Engineer: How does a minibinder cover a greasy surface bordered by charges? This site on bacterial adenylyl-sulfate kinase has exposed leucines and valines, with acidic side chains on one flank and arginines nearby.

Target: MIIWLIGLSGAGKSTVGRIVAERLRQNCRNLVYLDGDDLREVWGDSPGHTIEGRALNAQRISHLCHLLDSQGIHAVTAILSIFPEWQAWNRAYFSRYFEIYFDVPLETVEARDPKGIYAAARAGREKNVVGIDIPFTPPLNADLILQPPEVLEPVDAIANRILDALPSLEMAE

Starting binder: SSEYKELLFDLIKLLLRQNGISIDDVSDEDIDDLLDLLLDGKFDEFIDLLDSIVDDHKKNSFFSSR

Modelled complex:
Amino acid sequence: MIIWLIGLSGAGKSTVGRIVAERLRQNCRNLVYLDGDDLREVWGDSPGHTIEGRALNAQRISHLCHLLDSQGIHAVTAILSIFPEWQAWNRAYFSRYFEIYFDVPLETVEARDPKGIYAAARAGREKNVVGIDIPFTPPLNADLILQPPEVLEPVDAIANRILDALPSLEMAE
Amino acid sequence: SSEYKELLFDLIKLLLRQNGISIDDVSDEDIDDLLDLLLDGKFDEFIDLLDSIVDDHKKNSFFSSR
């Protein structure tokens, strides 16, 4: 099963995603955690943060997840996804796909700004920031939508909500 | 295909970095063994080898930082 956490930078998806992956891994060794920042460090700055670069990364991530899924390896992904066509592709090609949307308001992620990326974008020092100069498109068919106040709860409480909503990692009948 | 190899090599890099290990600090033999295990779909053996590499790196880092 591919479990995909979608949200703006600063929405808490990576922190929650690591907790979810750790808890699932207690009963399942064939599970990997994929983080957008880690993948970008591994892939370097090629293709960058432009819309075109994000589309190339979206393809790479979906193809990697499909390869893992084909081998019976589960994944938790904490990746900003802005492409409905890749969300639809994932749902069509993965054996099981569970998409979670972290619906955190832009003003909330800007106030948090844990990486300083929104402040840098507002000051003109950063370009291609989703929610500032690239529009964020919410996922059309998320299996779980986390909204205020629930999405603003402590990260352990959010992780519990996700774990309670997830199907079993074992094959469904 | 060569694209699958590249994706799996990138996965190896990612998993090592999540454990605080640069791929440059891992022997070419261990990297090749990790990749072959993934290509063969032997994920349990892959995780056993990865855990061994991580454990060995932690022991060496501990002694080196004394």
């Amino acid at each position: 099963m591919i479990i995909w956490l979608i949200g703006l930078s600063g929405a808490g998806k990576s922190t929650v995603g690591r907790i979810v992956a750790e808890r699932l891994r207690q009963n399942c060794r064939n599970l990997v955690y994929l983080d957008g920042d880690d993948l970008r460090e591994v892939w370097g700055d090629s293709p960058g943060h432009t819309i075109e670069g994000r589309a190339l990364n979206a393809q790479r991530i979906s193809h990697l997840c499909h390869l893992l899924d084909s081998q019976g390896i589960h994944a938790v992904t904490a990746i900003l996804s802005i492409f409905p066509e890749w969300q639809a592709w994932n749902r069509a090609y993965f054996s099981r796909y569970f998409e979670i949307y972290f619906d955190v308001p832009l003003e909330t992620v800007e106030a948090r700004d844990p990486k300083g990326i929104y402040a840098a974008a507002r000051a003109g020092r950063e370009k291609n920031v989703v929610g500032i100069d690239i529009p964020f498109t919410p996922p059309l068919n998320a299996d779980l939508i986390l909204q205020p106040p629930e999405v603003l709860e402590p990260v352990d409480a959010i992780a519990n909500r996700i774990l309670d909503a997830l199907p079993s990692l074992e094959m469904a009948e | 295909s060569s694209e699958y190899k590249e994706l799996l090599f990138d996965l190896i890099k990612l998993l090592l970095r999540q454990n605080g290990i640069s791929i440059d600090d891992v022997s070419d033999e261990d990297i090749d063994d990790l990749l072959d295990l993934l290509l063969d779909g032997k994920f349990d053996e892959f995780i056993d080898l990865l855990d061994s590499i991580v454990d060995d790196h932690k022991k060496n880092s501990f002694f080196s930082s004394r």

Analyst: The starting design lays its first helix across the hydrophobic patch, while its third helix reaches the target's R29 and V32. All structures and outcomes here are computed, and none has been checked by experiment. Each variant is compared with the reference, the best design up to that point.

Engineer: Take R17K. The binder's R17, in the first helix, rests against the target's E41.

Analyst: The modelled interaction gets stronger, and this becomes the reference. K17 keeps that packing and forms salt bridges with the target's D38 and E41. The charge is unchanged, so the shorter lysine probably places it better between the acids.

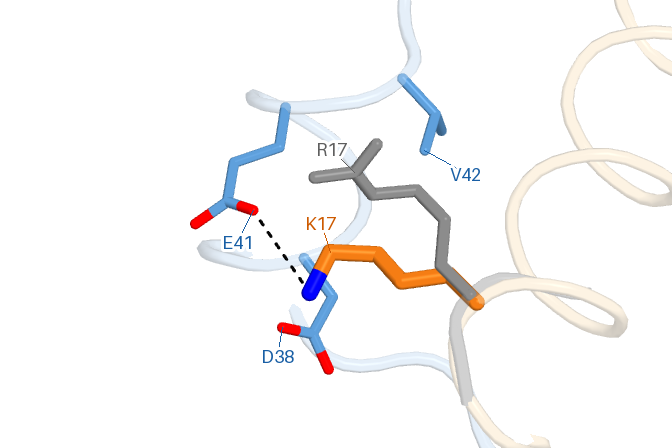
Close-up of R17K by target D38, E41 and V42, with the old side chain gray, the new one orange and target residues blue. The close-ups each come from a single predicted structure, whose polar contacts are dashed; some don't hold up in repeat predictions, and the text doesn't count them.

Engineer: What about K17R/D48E? K17 bridges those acids, and the binder's third-helix D48 pairs with target R29.

Analyst: Computed binding goes down sharply. R17 bridges only to D38, and E48 hardly reaches R29. Binder I47 also leaves R29, and K13 loses a hydrogen bond to target V42, though D10 gains one to target W43. The drop exceeds the earlier gap between arginine and lysine, so the longer acid may add a cost.

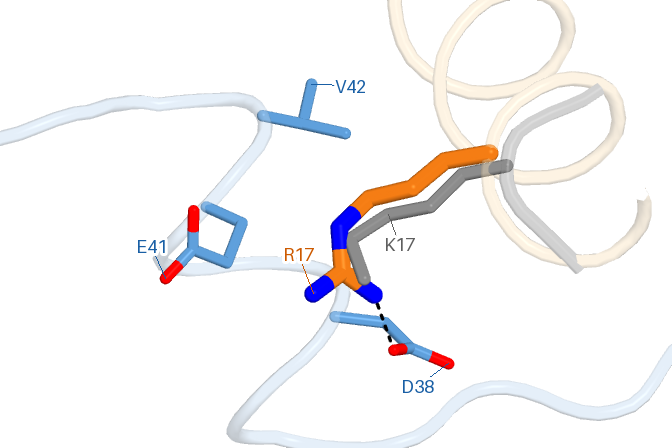
K17R beside target D38, E41 and V42.

Engineer: And L11Y? This first-helix leucine only grazes the target's L34, L64 and L68.

Analyst: It comes out far behind in the prediction. Y11 packs against target V32, L64 and L68, but binder L15 leaves V32, and the salt bridges from K17 to target D38 and D51 to target R29 disappear. The ring seems too bulky to fit without disturbing other contacts.

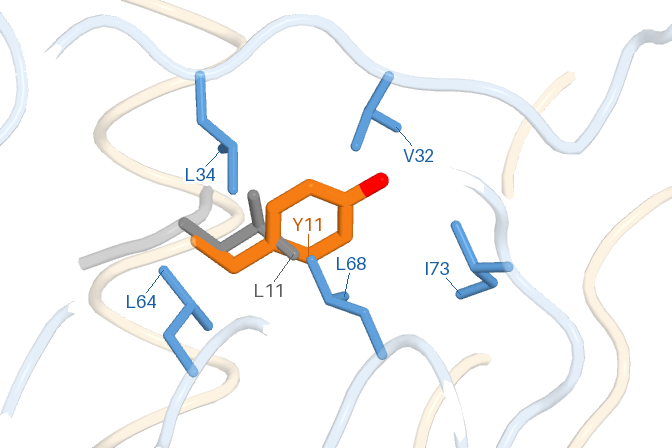
L11Y among target V32, L34, L64 and L68.

Engineer: In Q18E, the binder's glutamine starts out hydrogen-bonded to the backbone of target Y33.

Analyst: That swap is predicted to diminish binding. The bond goes, E18 sits near the target's negative D38, and binder L15 again leaves target V32. Glutamate cannot donate a hydrogen bond as the amide can, and repulsion probably adds to the cost.

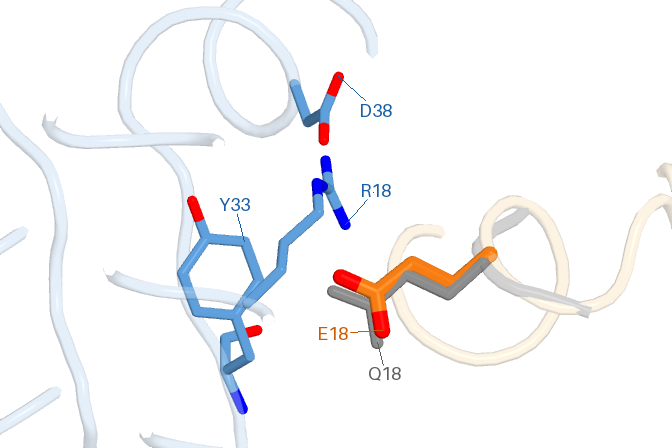
Q18E with the target's R18, Y33 and D38.

Engineer: How does L14N fare? Binder L14 lies against target L34, D38 and L39.

Analyst: The modelled interaction gets much weaker. N14 keeps only L39. A short polar amide is likely a poor cover for this largely nonpolar spot.

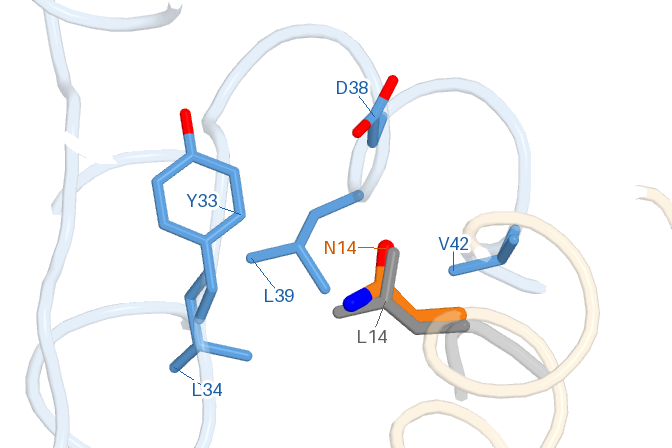
L14N near target L34, D38 and L39.

Engineer: Consider E3Y/L7V, early in the first helix. E3 hydrogen-bonds to target H63, and L7 nestles against target W43, H63 and L64.

Analyst: The pair is predicted to be very damaging. Y3 only brushes H63, while V7 touches L64 and L67 but gives up W43 and H63. Valine's shorter reach is a plausible cause, although the swaps' effects cannot be separated here.

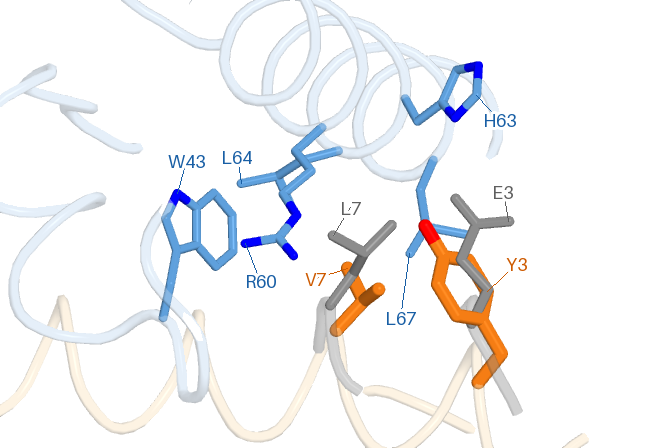
L7V and E3Y by target W43, H63, L64 and L67.

Engineer: G41L changes a binder loop, where the glycine makes scant contact with target Q71.

Analyst: Computed binding goes down. L41 packs against Q71, but the backbone of binder L38 loses its hydrogen bond to that residue, and binder E3 loses its bond to target H63. The loop may need a backbone shape that glycine adopts more easily.

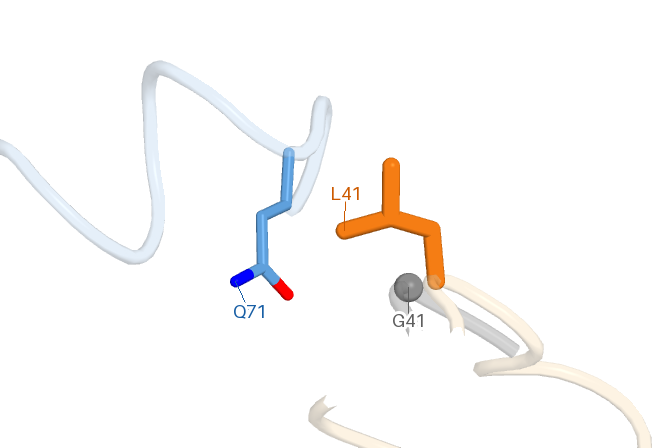
G41L next to target Q71.

Engineer: What does L7H do on its own, replacing the leucine against target W43, H63 and L64?

Analyst: It is predicted to diminish binding greatly. H7 trades those partners for L67, and binder E3's bond to H63 vanishes. As with valine, W43 and H63 go uncovered, suggesting that leucine's shape matters along with its greasiness.

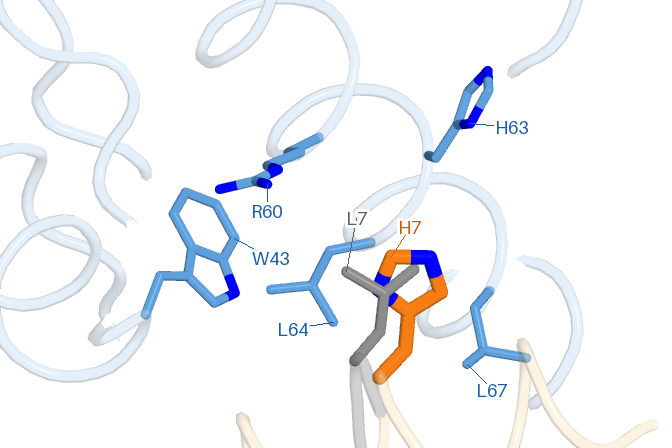
L7H amid target W43, H63, L64 and L67.

Engineer: Now F43L, in the binder's third helix. The ring sits on target N30, V32 and I73.

Analyst: This variant falls well behind in the prediction. L43 holds N30 and I73 but misses V32. Leucine is still hydrophobic, so the broader ring is probably needed to span the patch.

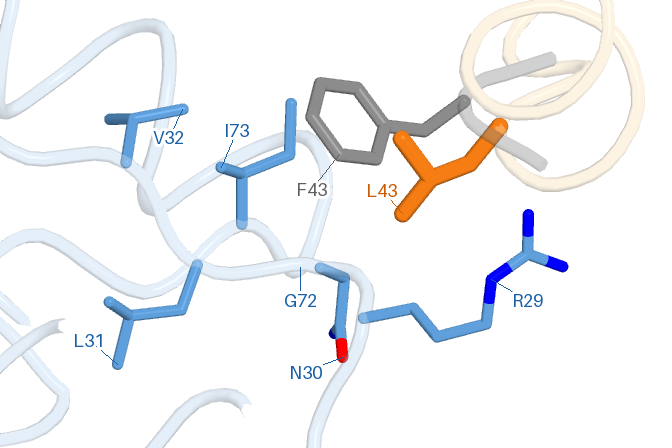
F43L facing target N30, V32 and I73.

Engineer: Y4E/D44S alters a binder tyrosine that leans on target L67 and a binder aspartate paired with target R29.

Analyst: The pair is predicted to be tolerated, with essentially no change, so the reference stays. E4 still touches L67, while S44 has little contact with R29. Binder D48 and D51 also pair with that arginine, which may make D44 dispensable.

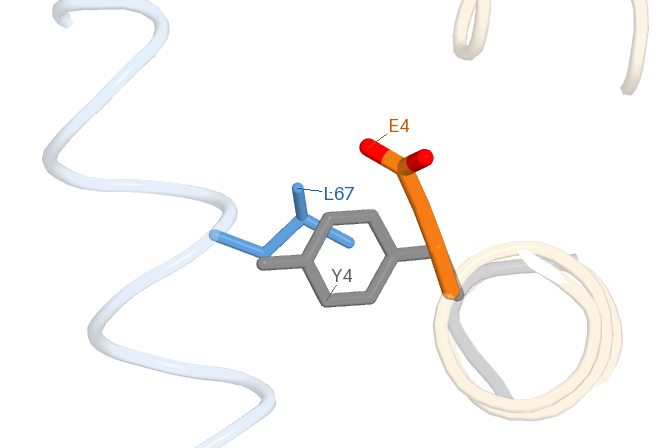
Y4E alongside target L67.

Engineer: And K13A? The binder's lysine packs against target V42 and hydrogen-bonds to its backbone.

Analyst: The modelled interaction gets weaker. A13 retains the packing, but a methyl group cannot make the hydrogen bond, which likely explains the loss.

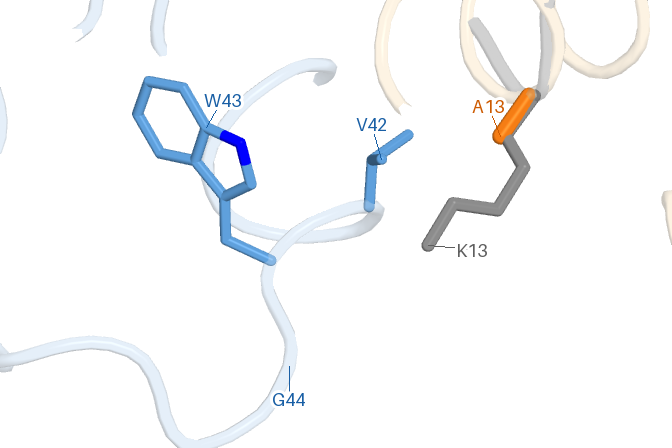
K13A near target V42, W43 and G44.

Engineer: L14F puts a ring where the binder's leucine meets target L34, D38 and L39.

Analyst: It is predicted to be damaging, though less so than asparagine. F14 keeps those partners and adds Y33, yet binder L15 leaves target V32 and K17 loses its bridge to target D38. The position seems to need a nonpolar side chain small enough to leave its neighbours in place.

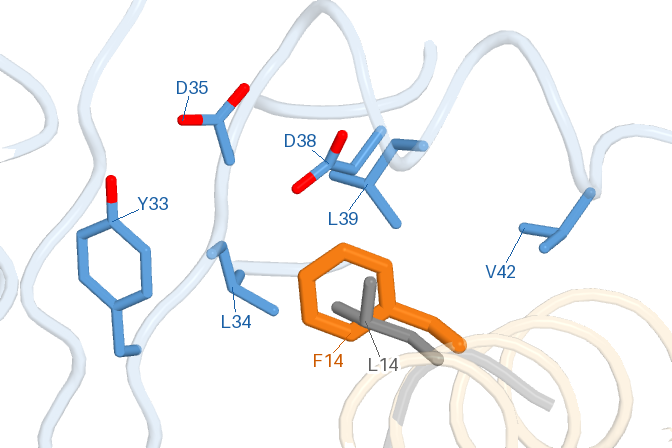
L14F against target Y33, L34, D38 and L39.

Engineer: What happens with D10G? This first-helix aspartate lies against target V42 and W43.

Analyst: It is predicted to boost binding and becomes the reference. G10 itself scarcely touches the target, but binder L7 gains target R60 and L11 settles onto target L64, while K17 stops packing against target E41. Removing a charge from a nonpolar surface may let the helix seat better, outweighing glycine's usual cost to helix stability.

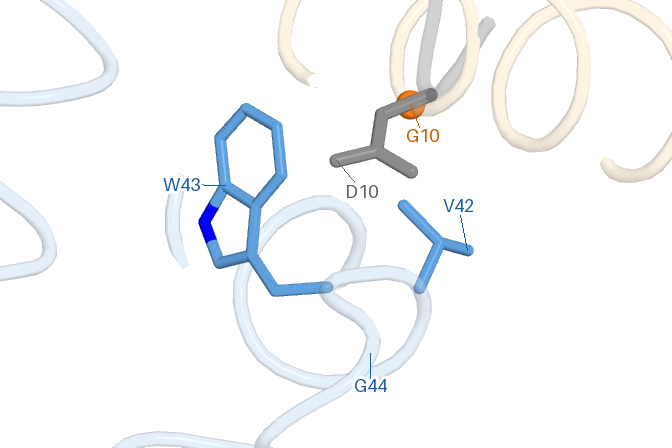
D10G by target V42, W43 and G44.

Engineer: Take E3Y/L8F. Binder E3 hydrogen-bonds to target H63, and L8 rests on target L67.

Analyst: The pair comes out ahead in the prediction, and both swaps carry forward. Y3 hydrogen-bonds to H63 and packs against it, F8 covers L64 and L67, and binder L7 also reaches L67. Broader coverage of this target helix probably helps, but neither swap can be credited alone. The result does make L7V the likelier culprit in the earlier pair.

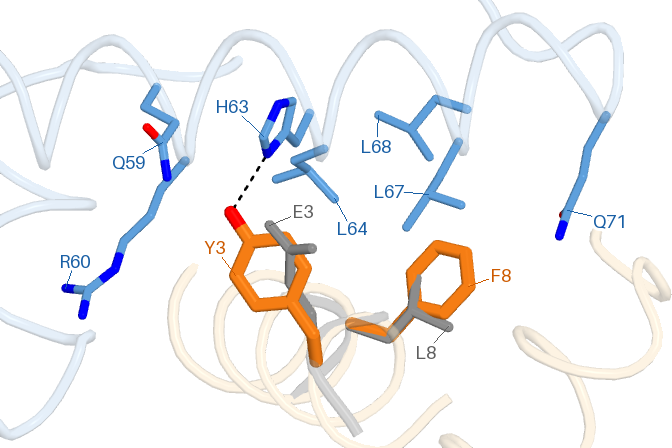
L8F and E3Y along target H63, L64 and L67.

Engineer: How about F8Y/I47Q? Binder F8 covers target L64 and L67, and third-helix I47 lies against target R29.

Analyst: Computed binding holds about level, and the reference stays. Y8 adds packing with target L68 and Q71 and a hydrogen bond to Q71. Q47 keeps R29 and hydrogen-bonds to target R25. The contacts don't explain why these additions bring no gain.

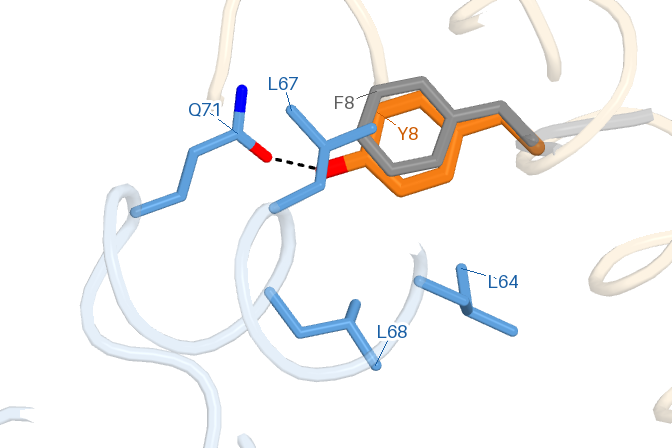
F8Y with target L64, L67, L68 and Q71.

Engineer: And L7N/F43R? Binder L7 now touches target W43, R60, H63, L64 and L67, while F43 covers target N30, V32 and I73.

Analyst: The modelled interaction gets far weaker, and the binder shifts position. N7 merely skims target V42 and W43, and R43 moves to target Q71 and G72. Binder Y3 and Y4 lose their partners, despite new contacts from L11 and Q18. Making both hydrophobic anchors polar probably unseats the binder, though their shares are unknown.

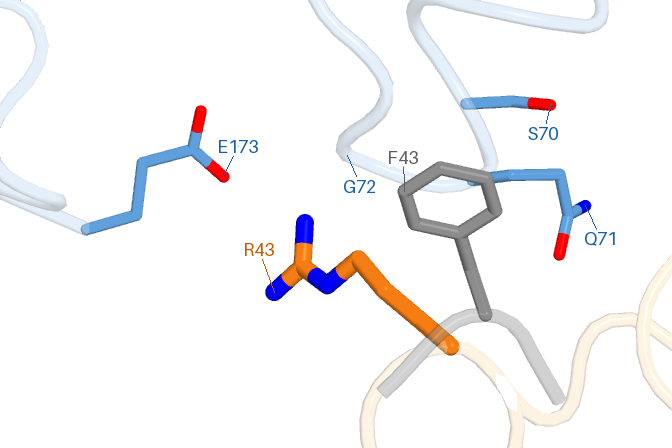
F43R near target S70, Q71 and G72, with the old binder laid onto the new pose.

Engineer: Which design is best overall?

Analyst: The one carrying E3Y/L8F/D10G/R17K. It comes out far ahead of the start in the prediction, with a confidently modelled interface.

Final binder: SSYYKELFFGLIKLLLKQNGISIDDVSDEDIDDLLDLLLDGKFDEFIDLLDSIVDDHKKNSFFSSR

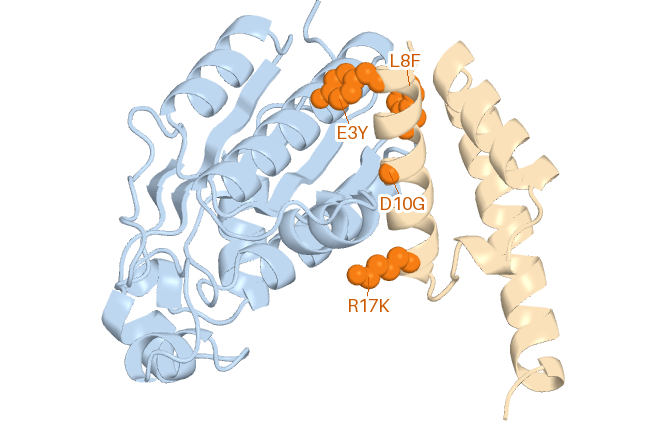
The final complex, with the target pale blue, the binder pale orange and side chains that differ from the start as orange spheres.

Engineer: So what does this target want from a binder?

Analyst: The predictions favor a closely fitted hydrophobic core. That means leucine at binder position 7 against target W43, H63 and L64, leucines at 11 and 14, and phenylalanine at 43 across target V32 and I73. Aromatics at 3 and 8 are favored as a pair, and glycine is preferred to aspartate at 10 and to leucine in the loop at 41.

Around that core, they favor lysine at 17 for target D38 and E41, with K13 and Q18 hydrogen-bonding to the target's backbone. Aspartates in the third helix meet target R29, though binder positions 4, 44 and 47 appear more forgiving. They argue against polar or smaller side chains at 7, 14 and 43, rings at 11 and 14, and an acid at 18. A new contact appears to be worth little if it displaces those already in place.